The target was the purine-binding chemotaxis protein CheW from Bacillaceae.

Target sequence: MSTNSRMIIFKIANEEYAIDINQVQSIERMQPVTAMPNTSAALIGVTNIRGKVMPLFDLRIILSALPKENNDDTRIILVEFQGKSMGIVVDEANEVLEISHDNIQKPSFTVESDTFIKGVATLEKRLLILIDIEKLITNENVKGDMEHLQSFINEELPSN

Starting minibinder sequence: QTRAERIERRLSRRYEDLFRFALSLSDKDREAFERLQDRLERILDASGDDVDNEEVRRQLTEAFLDFFEEVQRSQ

Computed backbone of the complex, before any changes:
Amino acid sequence: MSTNSRMIIFKIANEEYAIDINQVQSIERMQPVTAMPNTSAALIGVTNIRGKVMPLFDLRIILSALPKENNDDTRIILVEFQGKSMGIVVDEANEVLEISHDNIQKPSFTVESDTFIKGVATLEKRLLILIDIEKLITNENVKGDMEHLQSFINEELPSN
Amino acid sequence: QTRAERIERRLSRRYEDLFRFALSLSDKDREAFERLQDRLERILDASGDDVDNEEVRRQLTEAFLDFFEEVQRSQ
């Protein structure tokens, strides 16, 4: 069993977060978005990435009081959520770090139900919040919205 | 209402979550947690109503960073 984890480091409002690289399919530049009606604010629509249409979840709306507008640094982190691809929009994502498990603090008690924080790493005077992307998305109650978006994709953009 | 509860109510969502995480570690280094609370109160008192500006967020992040480093060293 590895004593280190490789993490993608990303930023929202200059604050640093980490996600296990094994959960990341790719990191892409921002793409045109087809807005969807009747979804939560954070599930902003669908996008086409290398020929595959997928929902976009804007994490900046969840984690920042003052979300930035898109710019040349904006990135989409593609992850798997419940067996399907999903894009996660962040302000920057351009670093990979190997983090020793010895540098990761985990809660000493069972932390109540809904925390998206898997742990906190302190490395080279940086505070990195290790996130559980599935819990973060689930806390925003987007599962039904994801099913709605998938139906929209199948009906409006039939592929086969 | 406890001191921790008063501090928690004054924090924005992500720092509220960090504080709950820090509280779960408080038994590992109670003095470090007391210093964290002291520092958070000073930052929040100085900020007034403008708790989400960039400088306040930087100071909050630094306070949590110092706490987590102290806990790590005490292990």

All structures and effects on binding described here were computed, and none was tested experimentally.

Round 1 applied R14->W, F21->W and L65->N to the starting binder, and predicted affinity was greatly reduced. In helix 2, R14 had formed a salt bridge with target E15, and F21 had nestled among target Q105, K106, P107, I117, G119 and V120. In helix 4, L65 had rested against target T122, K125 and L127. The variant could not be placed reliably on CheW, and no single substitution could be blamed. The starting design remained the running best.

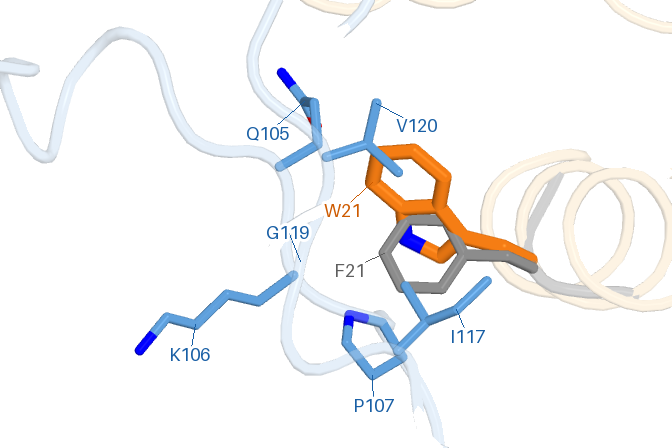
F21->W laid onto the earlier pose, with the old side chain gray, the new one orange and target Q105, K106, P107, I117, G119 and V120 blue. Dashes in these pictures mark polar contacts in a single prediction; only those that persist from model to model count as bonds in the text.

In round 2, the computed binding call for E16->R in helix 2 was a gain. Neither side chain touched the target consistently, and binder R13 lost its salt bridge to target E140, so the contacts did not explain the benefit of this charge reversal. R16 was carried forward.

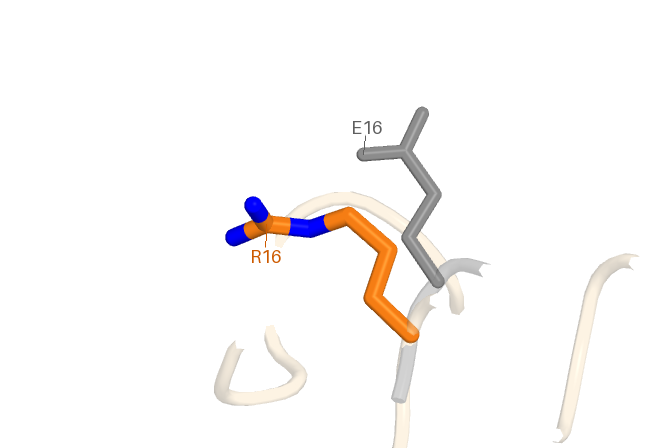
E16->R, with no target residue near enough to be drawn.

When D17->F was applied in round 3, binding was predicted to weaken sharply. The helix 2 aspartate had only grazed target F116 and I117. Phenylalanine packed against both, as well as target L63 and D114, while binder R20 reached target V111. These added contacts gave no reason for the loss, and the substitution was discarded.

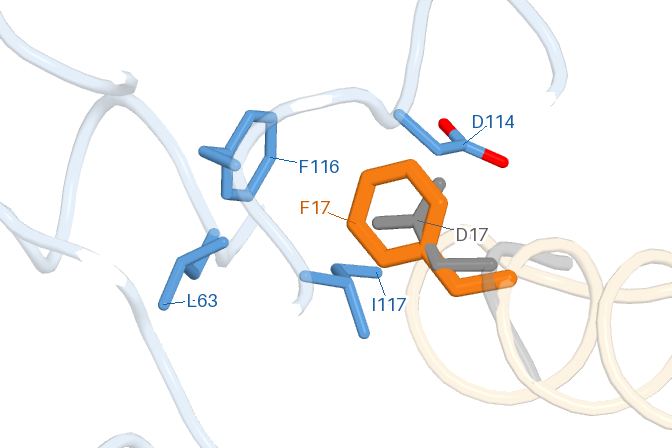
D17->F beside target L63, D114, F116 and I117.

Round 4 combined R14->F, F21->N and R57->H, after which modeled affinity fell far below that of the running best. R14 and R57, the latter in helix 4, had both paired with target E15, and F21 had covered the patch around target P107 and V120. No dependable binding arrangement emerged. Removing the charges or putting a polar amide on that patch might each have contributed.

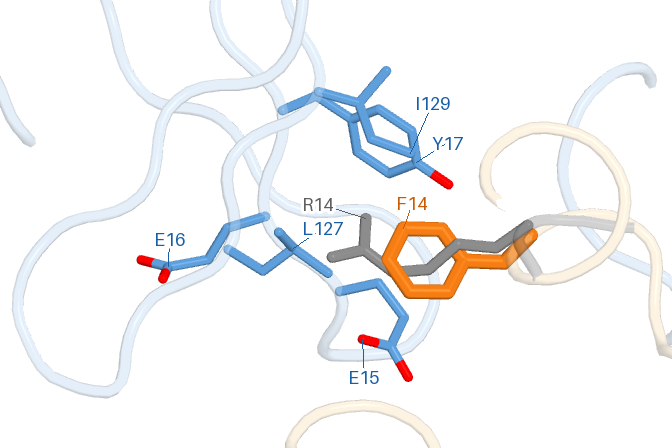
R14->F laid onto the earlier pose, with target E15, E16, Y17, L127 and I129.

For L18->W in round 5, the predicted result was a large loss of binding. The helix 2 leucine had packed against target I129, whereas the tryptophan variant could not be positioned with confidence. The bulky indole may have exceeded the space available there, and L18 was retained.

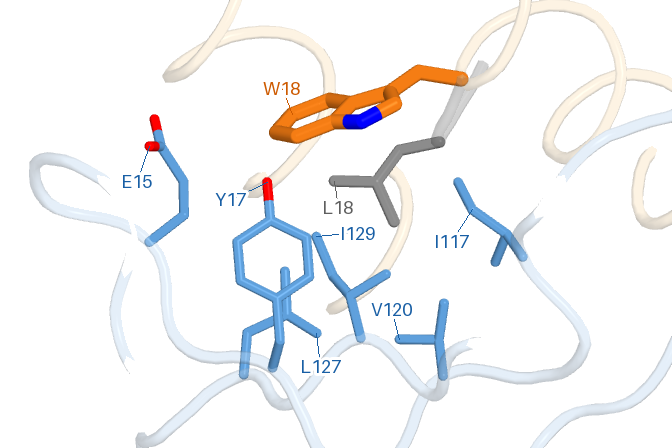
L18->W among target E15, Y17, I117, V120, L127 and I129.

With R13->I, R14->K and F68->A in round 6, binding was expected to weaken greatly. Loop residue R13 had leaned on target L63, but isoleucine found no lasting partner. K14 kept the positive charge without keeping the salt bridge to target E15. In helix 4, F68 had packed against target V120 and L127, which the small alanine hardly reached. Any of these losses could have mattered, and all three substitutions were dropped.

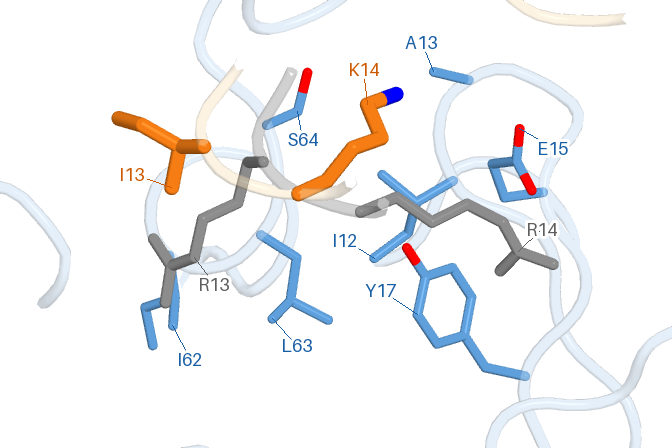
R14->K and R13->I near target I12, A13, E15, Y17, I62, L63 and S64.

Round 7 introduced R14->Q, Y15->F and L65->R, and predicted affinity improved. Q14 gave up the salt bridge to target E15 but hydrogen-bonded to target Y17 and, backbone to backbone, to target L63. Its neighbor F15, lacking the tyrosine hydroxyl, lost a hydrogen bond to target E15 while still packing against it. R65 kept the leucine's contacts with target K125 and L127, exchanged T122 for R126, and donated a hydrogen bond to the K125 backbone, which a leucine side chain cannot do. The backbone of binder F68 also bonded to target Q105. The individual contributions were not separated, and all three substitutions entered the running best.

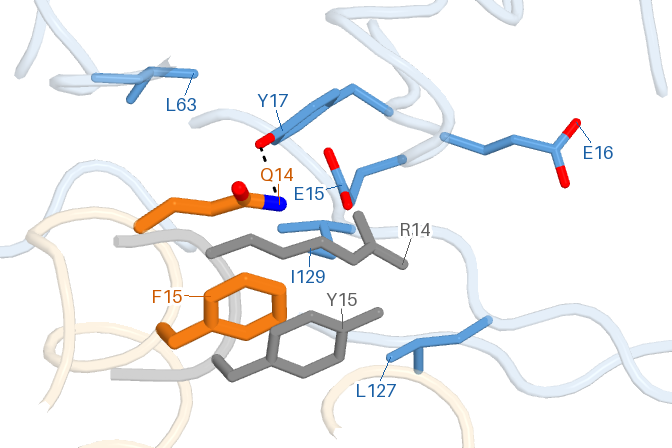
R14->Q and Y15->F with target E15, E16, Y17, L63, L127 and I129.

In round 8, the modeled binding call for F68->L was a large loss. Phenylalanine had lain against target Q105, V120 and L127. Leucine kept only the V120 contact, and the backbone hydrogen bond to Q105 disappeared. In this setting, the ring apparently helped seat helix 4 across the patch, and F68 stayed.

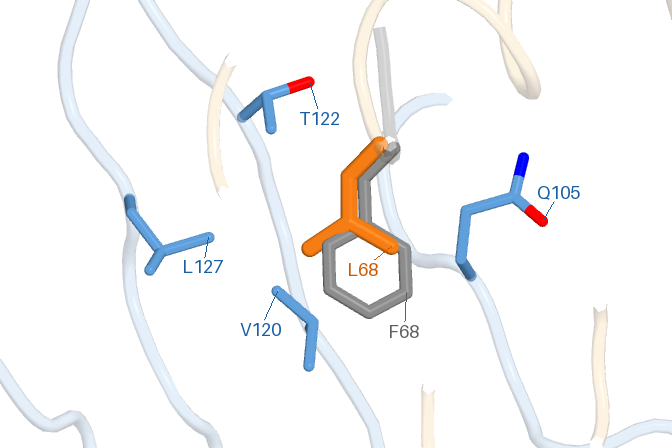
F68->L facing target Q105, V120, T122 and L127.

When Q14->P was applied in round 9, binding was predicted to strengthen. Proline lost the glutamine's hydrogen bonds and its contact with target E15, resting instead on target Y17 and L63. Binder D17 gained packing against target F116, and binder R57 bonded to the backbone of target L63 and S64, although binder F68 lost contact with target L127. Proline is often well accommodated at the start of a helix, and here it may have steadied helix 2 while offering a nonpolar surface. This variant became the running best.

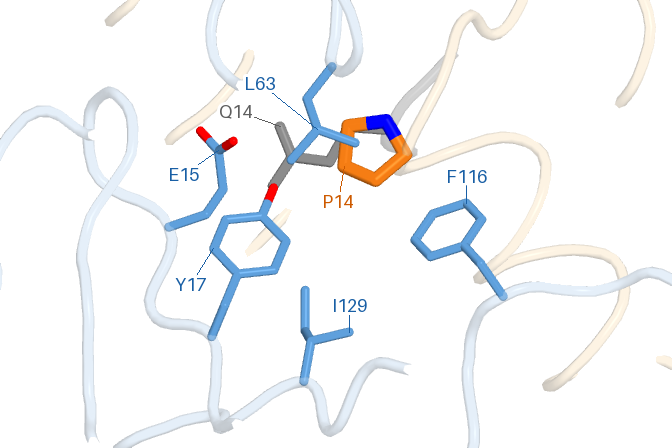
Q14->P beside target E15, Y17, L63, F116 and I129.

After R57->W in round 10, computed affinity was reduced. Arginine had supplied a salt bridge to target E15 and hydrogen bonds to the backbone of target L63 and S64. Tryptophan offered only packing, against target A13, E15 and A65. A new hydrogen bond from binder T61 to target E15 seemingly did not make up for the lost polar network, and R57 was kept.

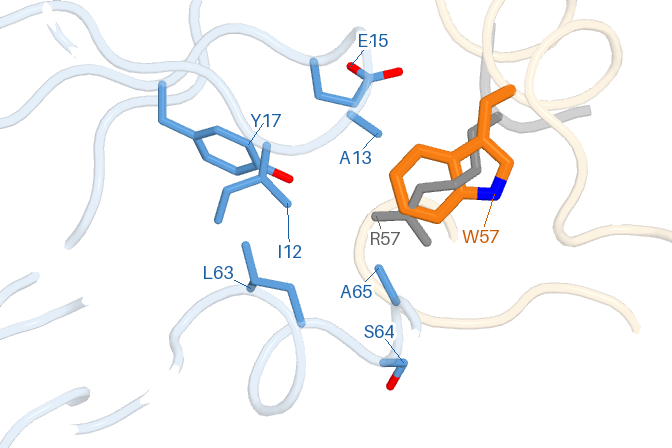
R57->W with target I12, A13, E15, Y17, L63, S64 and A65.

Round 11 tested D17->T, D52->F and R57->S, and the prediction was a large loss of binding. T17 still met target I117 but traded F116 for T115. In a binder loop, F52 settled against target L66, which the aspartate had only brushed. The short S57 lost the arginine's salt bridge and hydrogen bonds, a plausible cost given round 10, although it was not isolated here. The running best stood.

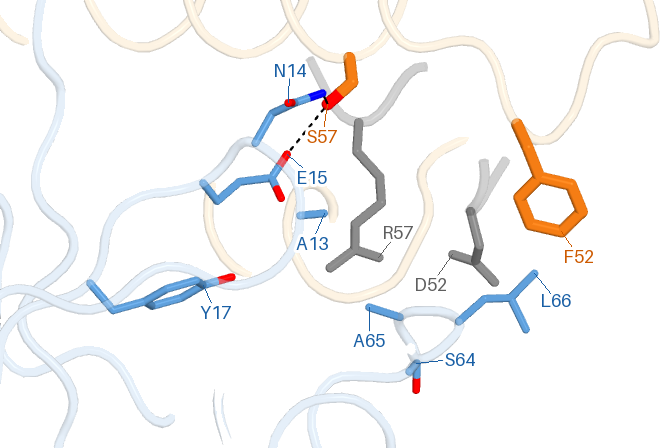
R57->S and D52->F near target A13, N14, E15, Y17, S64, A65 and L66.

With P14->K, F15->R and R65->Q in round 12, binding was expected to become much weaker. K14 touched target L63 but no longer Y17, and Q65 retained target L127 without K125 or R126. R15 formed a salt bridge with target E15 while binder R57 lost its own, suggesting that the arginines competed for one carboxylate. The cause could not be narrowed to one substitution, and none was kept.

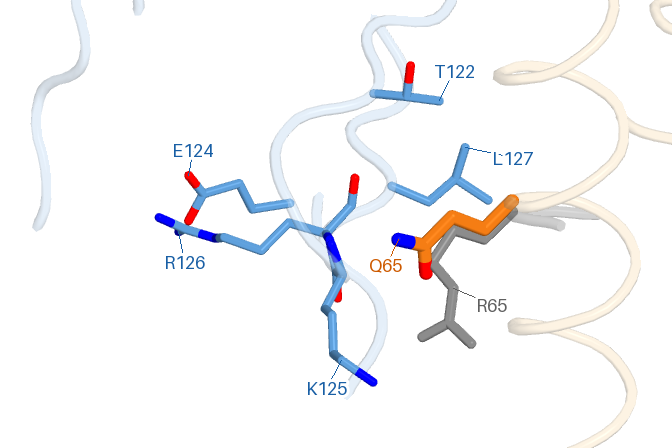
R65->Q beside target T122, E124, K125, R126 and L127.

Predicted affinity after L25->I in round 13 was essentially unchanged. The helix 2 leucine had skimmed target Q105, K106 and S108. Isoleucine packed against Q105, but the backbone of binder F68 lost its hydrogen bond to that same residue. The two effects may have canceled, and the running best kept L25.

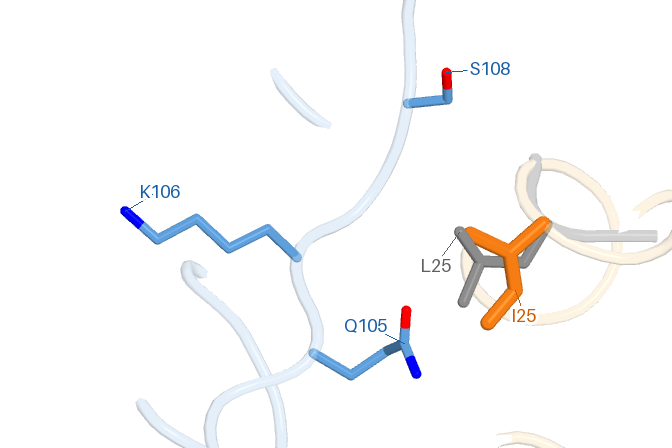
L25->I next to target Q105, K106 and S108.

In round 14, the computed binding call for R9->A, F21->L and D52->R was no appreciable change. Position 9, in helix 1, had no stable target contact before or after. L21 preserved packing against target K106, P107, G119 and V120 but lost Q105 and I117. R52 bonded to the backbone of target A65 and lay against L66, and binder E69 gained a salt bridge to target K125. Either leucine sufficed or the new contacts compensated for it. The set was not adopted.

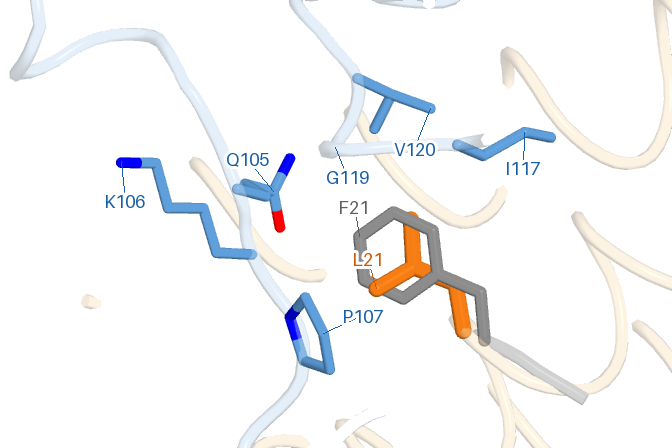
F21->L among target Q105, K106, P107, I117, G119 and V120.

When D17->Y, N53->L and F68->V were applied in round 15, binding was predicted to persist at about the same strength. Binder Y17 packed against target L63 and F116, loop position 53 stayed at the fringe of target L66, and V68 met target Q105, V120 and T122. Binder E54 gained a hydrogen bond to target N14, while binder R57 lost its salt bridge. Despite rounds 3 and 8, an aromatic residue at 17 and a smaller one at 68 were thus tolerated in this combination, for reasons the contacts left unclear. The running best was not replaced.

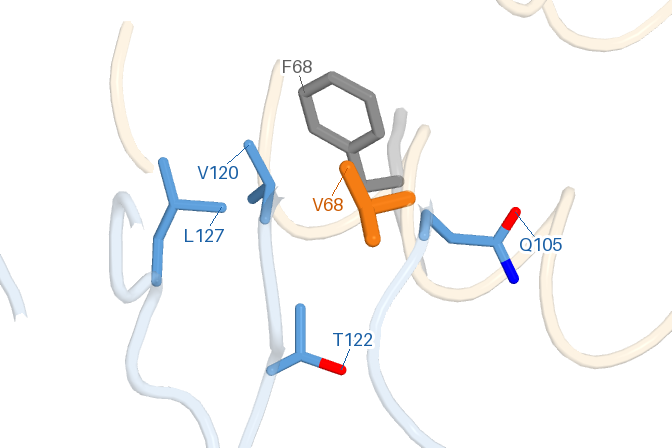
F68->V facing target Q105, V120, T122 and L127.

Round 16 brought R13->N, L18->F and T61->H, after which modeled affinity was about the same. N13 exchanged the arginine's packing and its salt bridge to target E140 for a backbone hydrogen bond with target A65. F18 kept target I117 and I129 and added E15. In helix 4, H61 hydrogen-bonded to target E15 and packed against L127, both scarcely reached by threonine. Binder D17 left target F116 and I117 for T115, and binder R57 lost its salt bridge. Gains and losses appeared to balance, and the set was not carried forward.

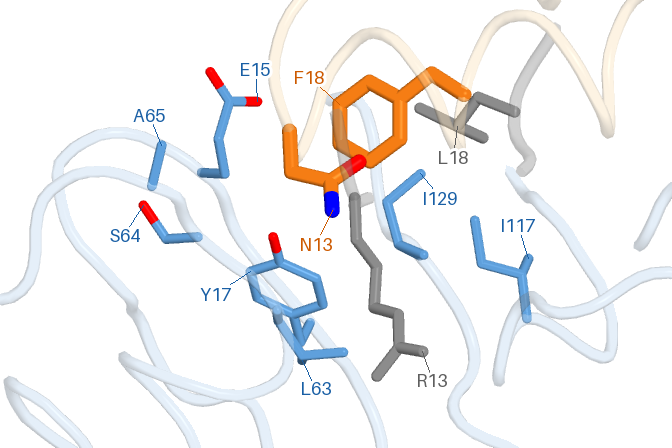
R13->N and L18->F with target E15, Y17, L63, S64, A65, I117 and I129.

The best design overall came from round 9. It differed from the start by R14->P, Y15->F, E16->R and L65->R, and was predicted to bind far better.

Final sequence: QTRAERIERRLSRPFRDLFRFALSLSDKDREAFERLQDRLERILDASGDDVDNEEVRRQLTEAFRDFFEEVQRSQ

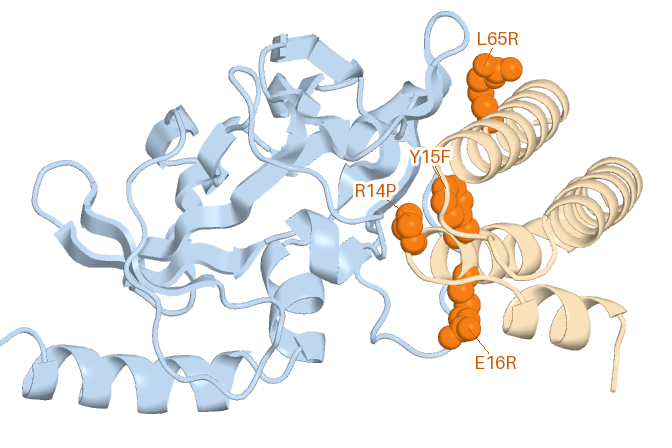
The whole final complex, with the target pale blue, the binder pale orange and the side chains that differ from the start as orange spheres.

The predictions favored an interface carried by binder helices 2 and 4, with a hydrophobic center. L18 met target I117 and I129, F21 covered the patch around target P107 and V120, and F68 also rested on V120. Phenylalanine at 18, leucine at 21 and valine at 68 were tolerated alongside other substitutions, without a net gain.

Around this center, the models favored proline at 14 against target Y17 and L63, and arginine at 57 to reach target E15 and the nearby backbone, although some combinations lost that salt bridge at no net cost. Phenylalanine at 15 and arginine at 65, which bonded to the target K125 backbone, were favored as part of a group. Arginine at 16 helped without a steady contact.

The predictions argued against tryptophan at 18 or 57, phenylalanine at 17 and leucine at 68, each unfavorable as a lone substitution. Adding hydrophobic contact did not by itself ensure better predicted binding.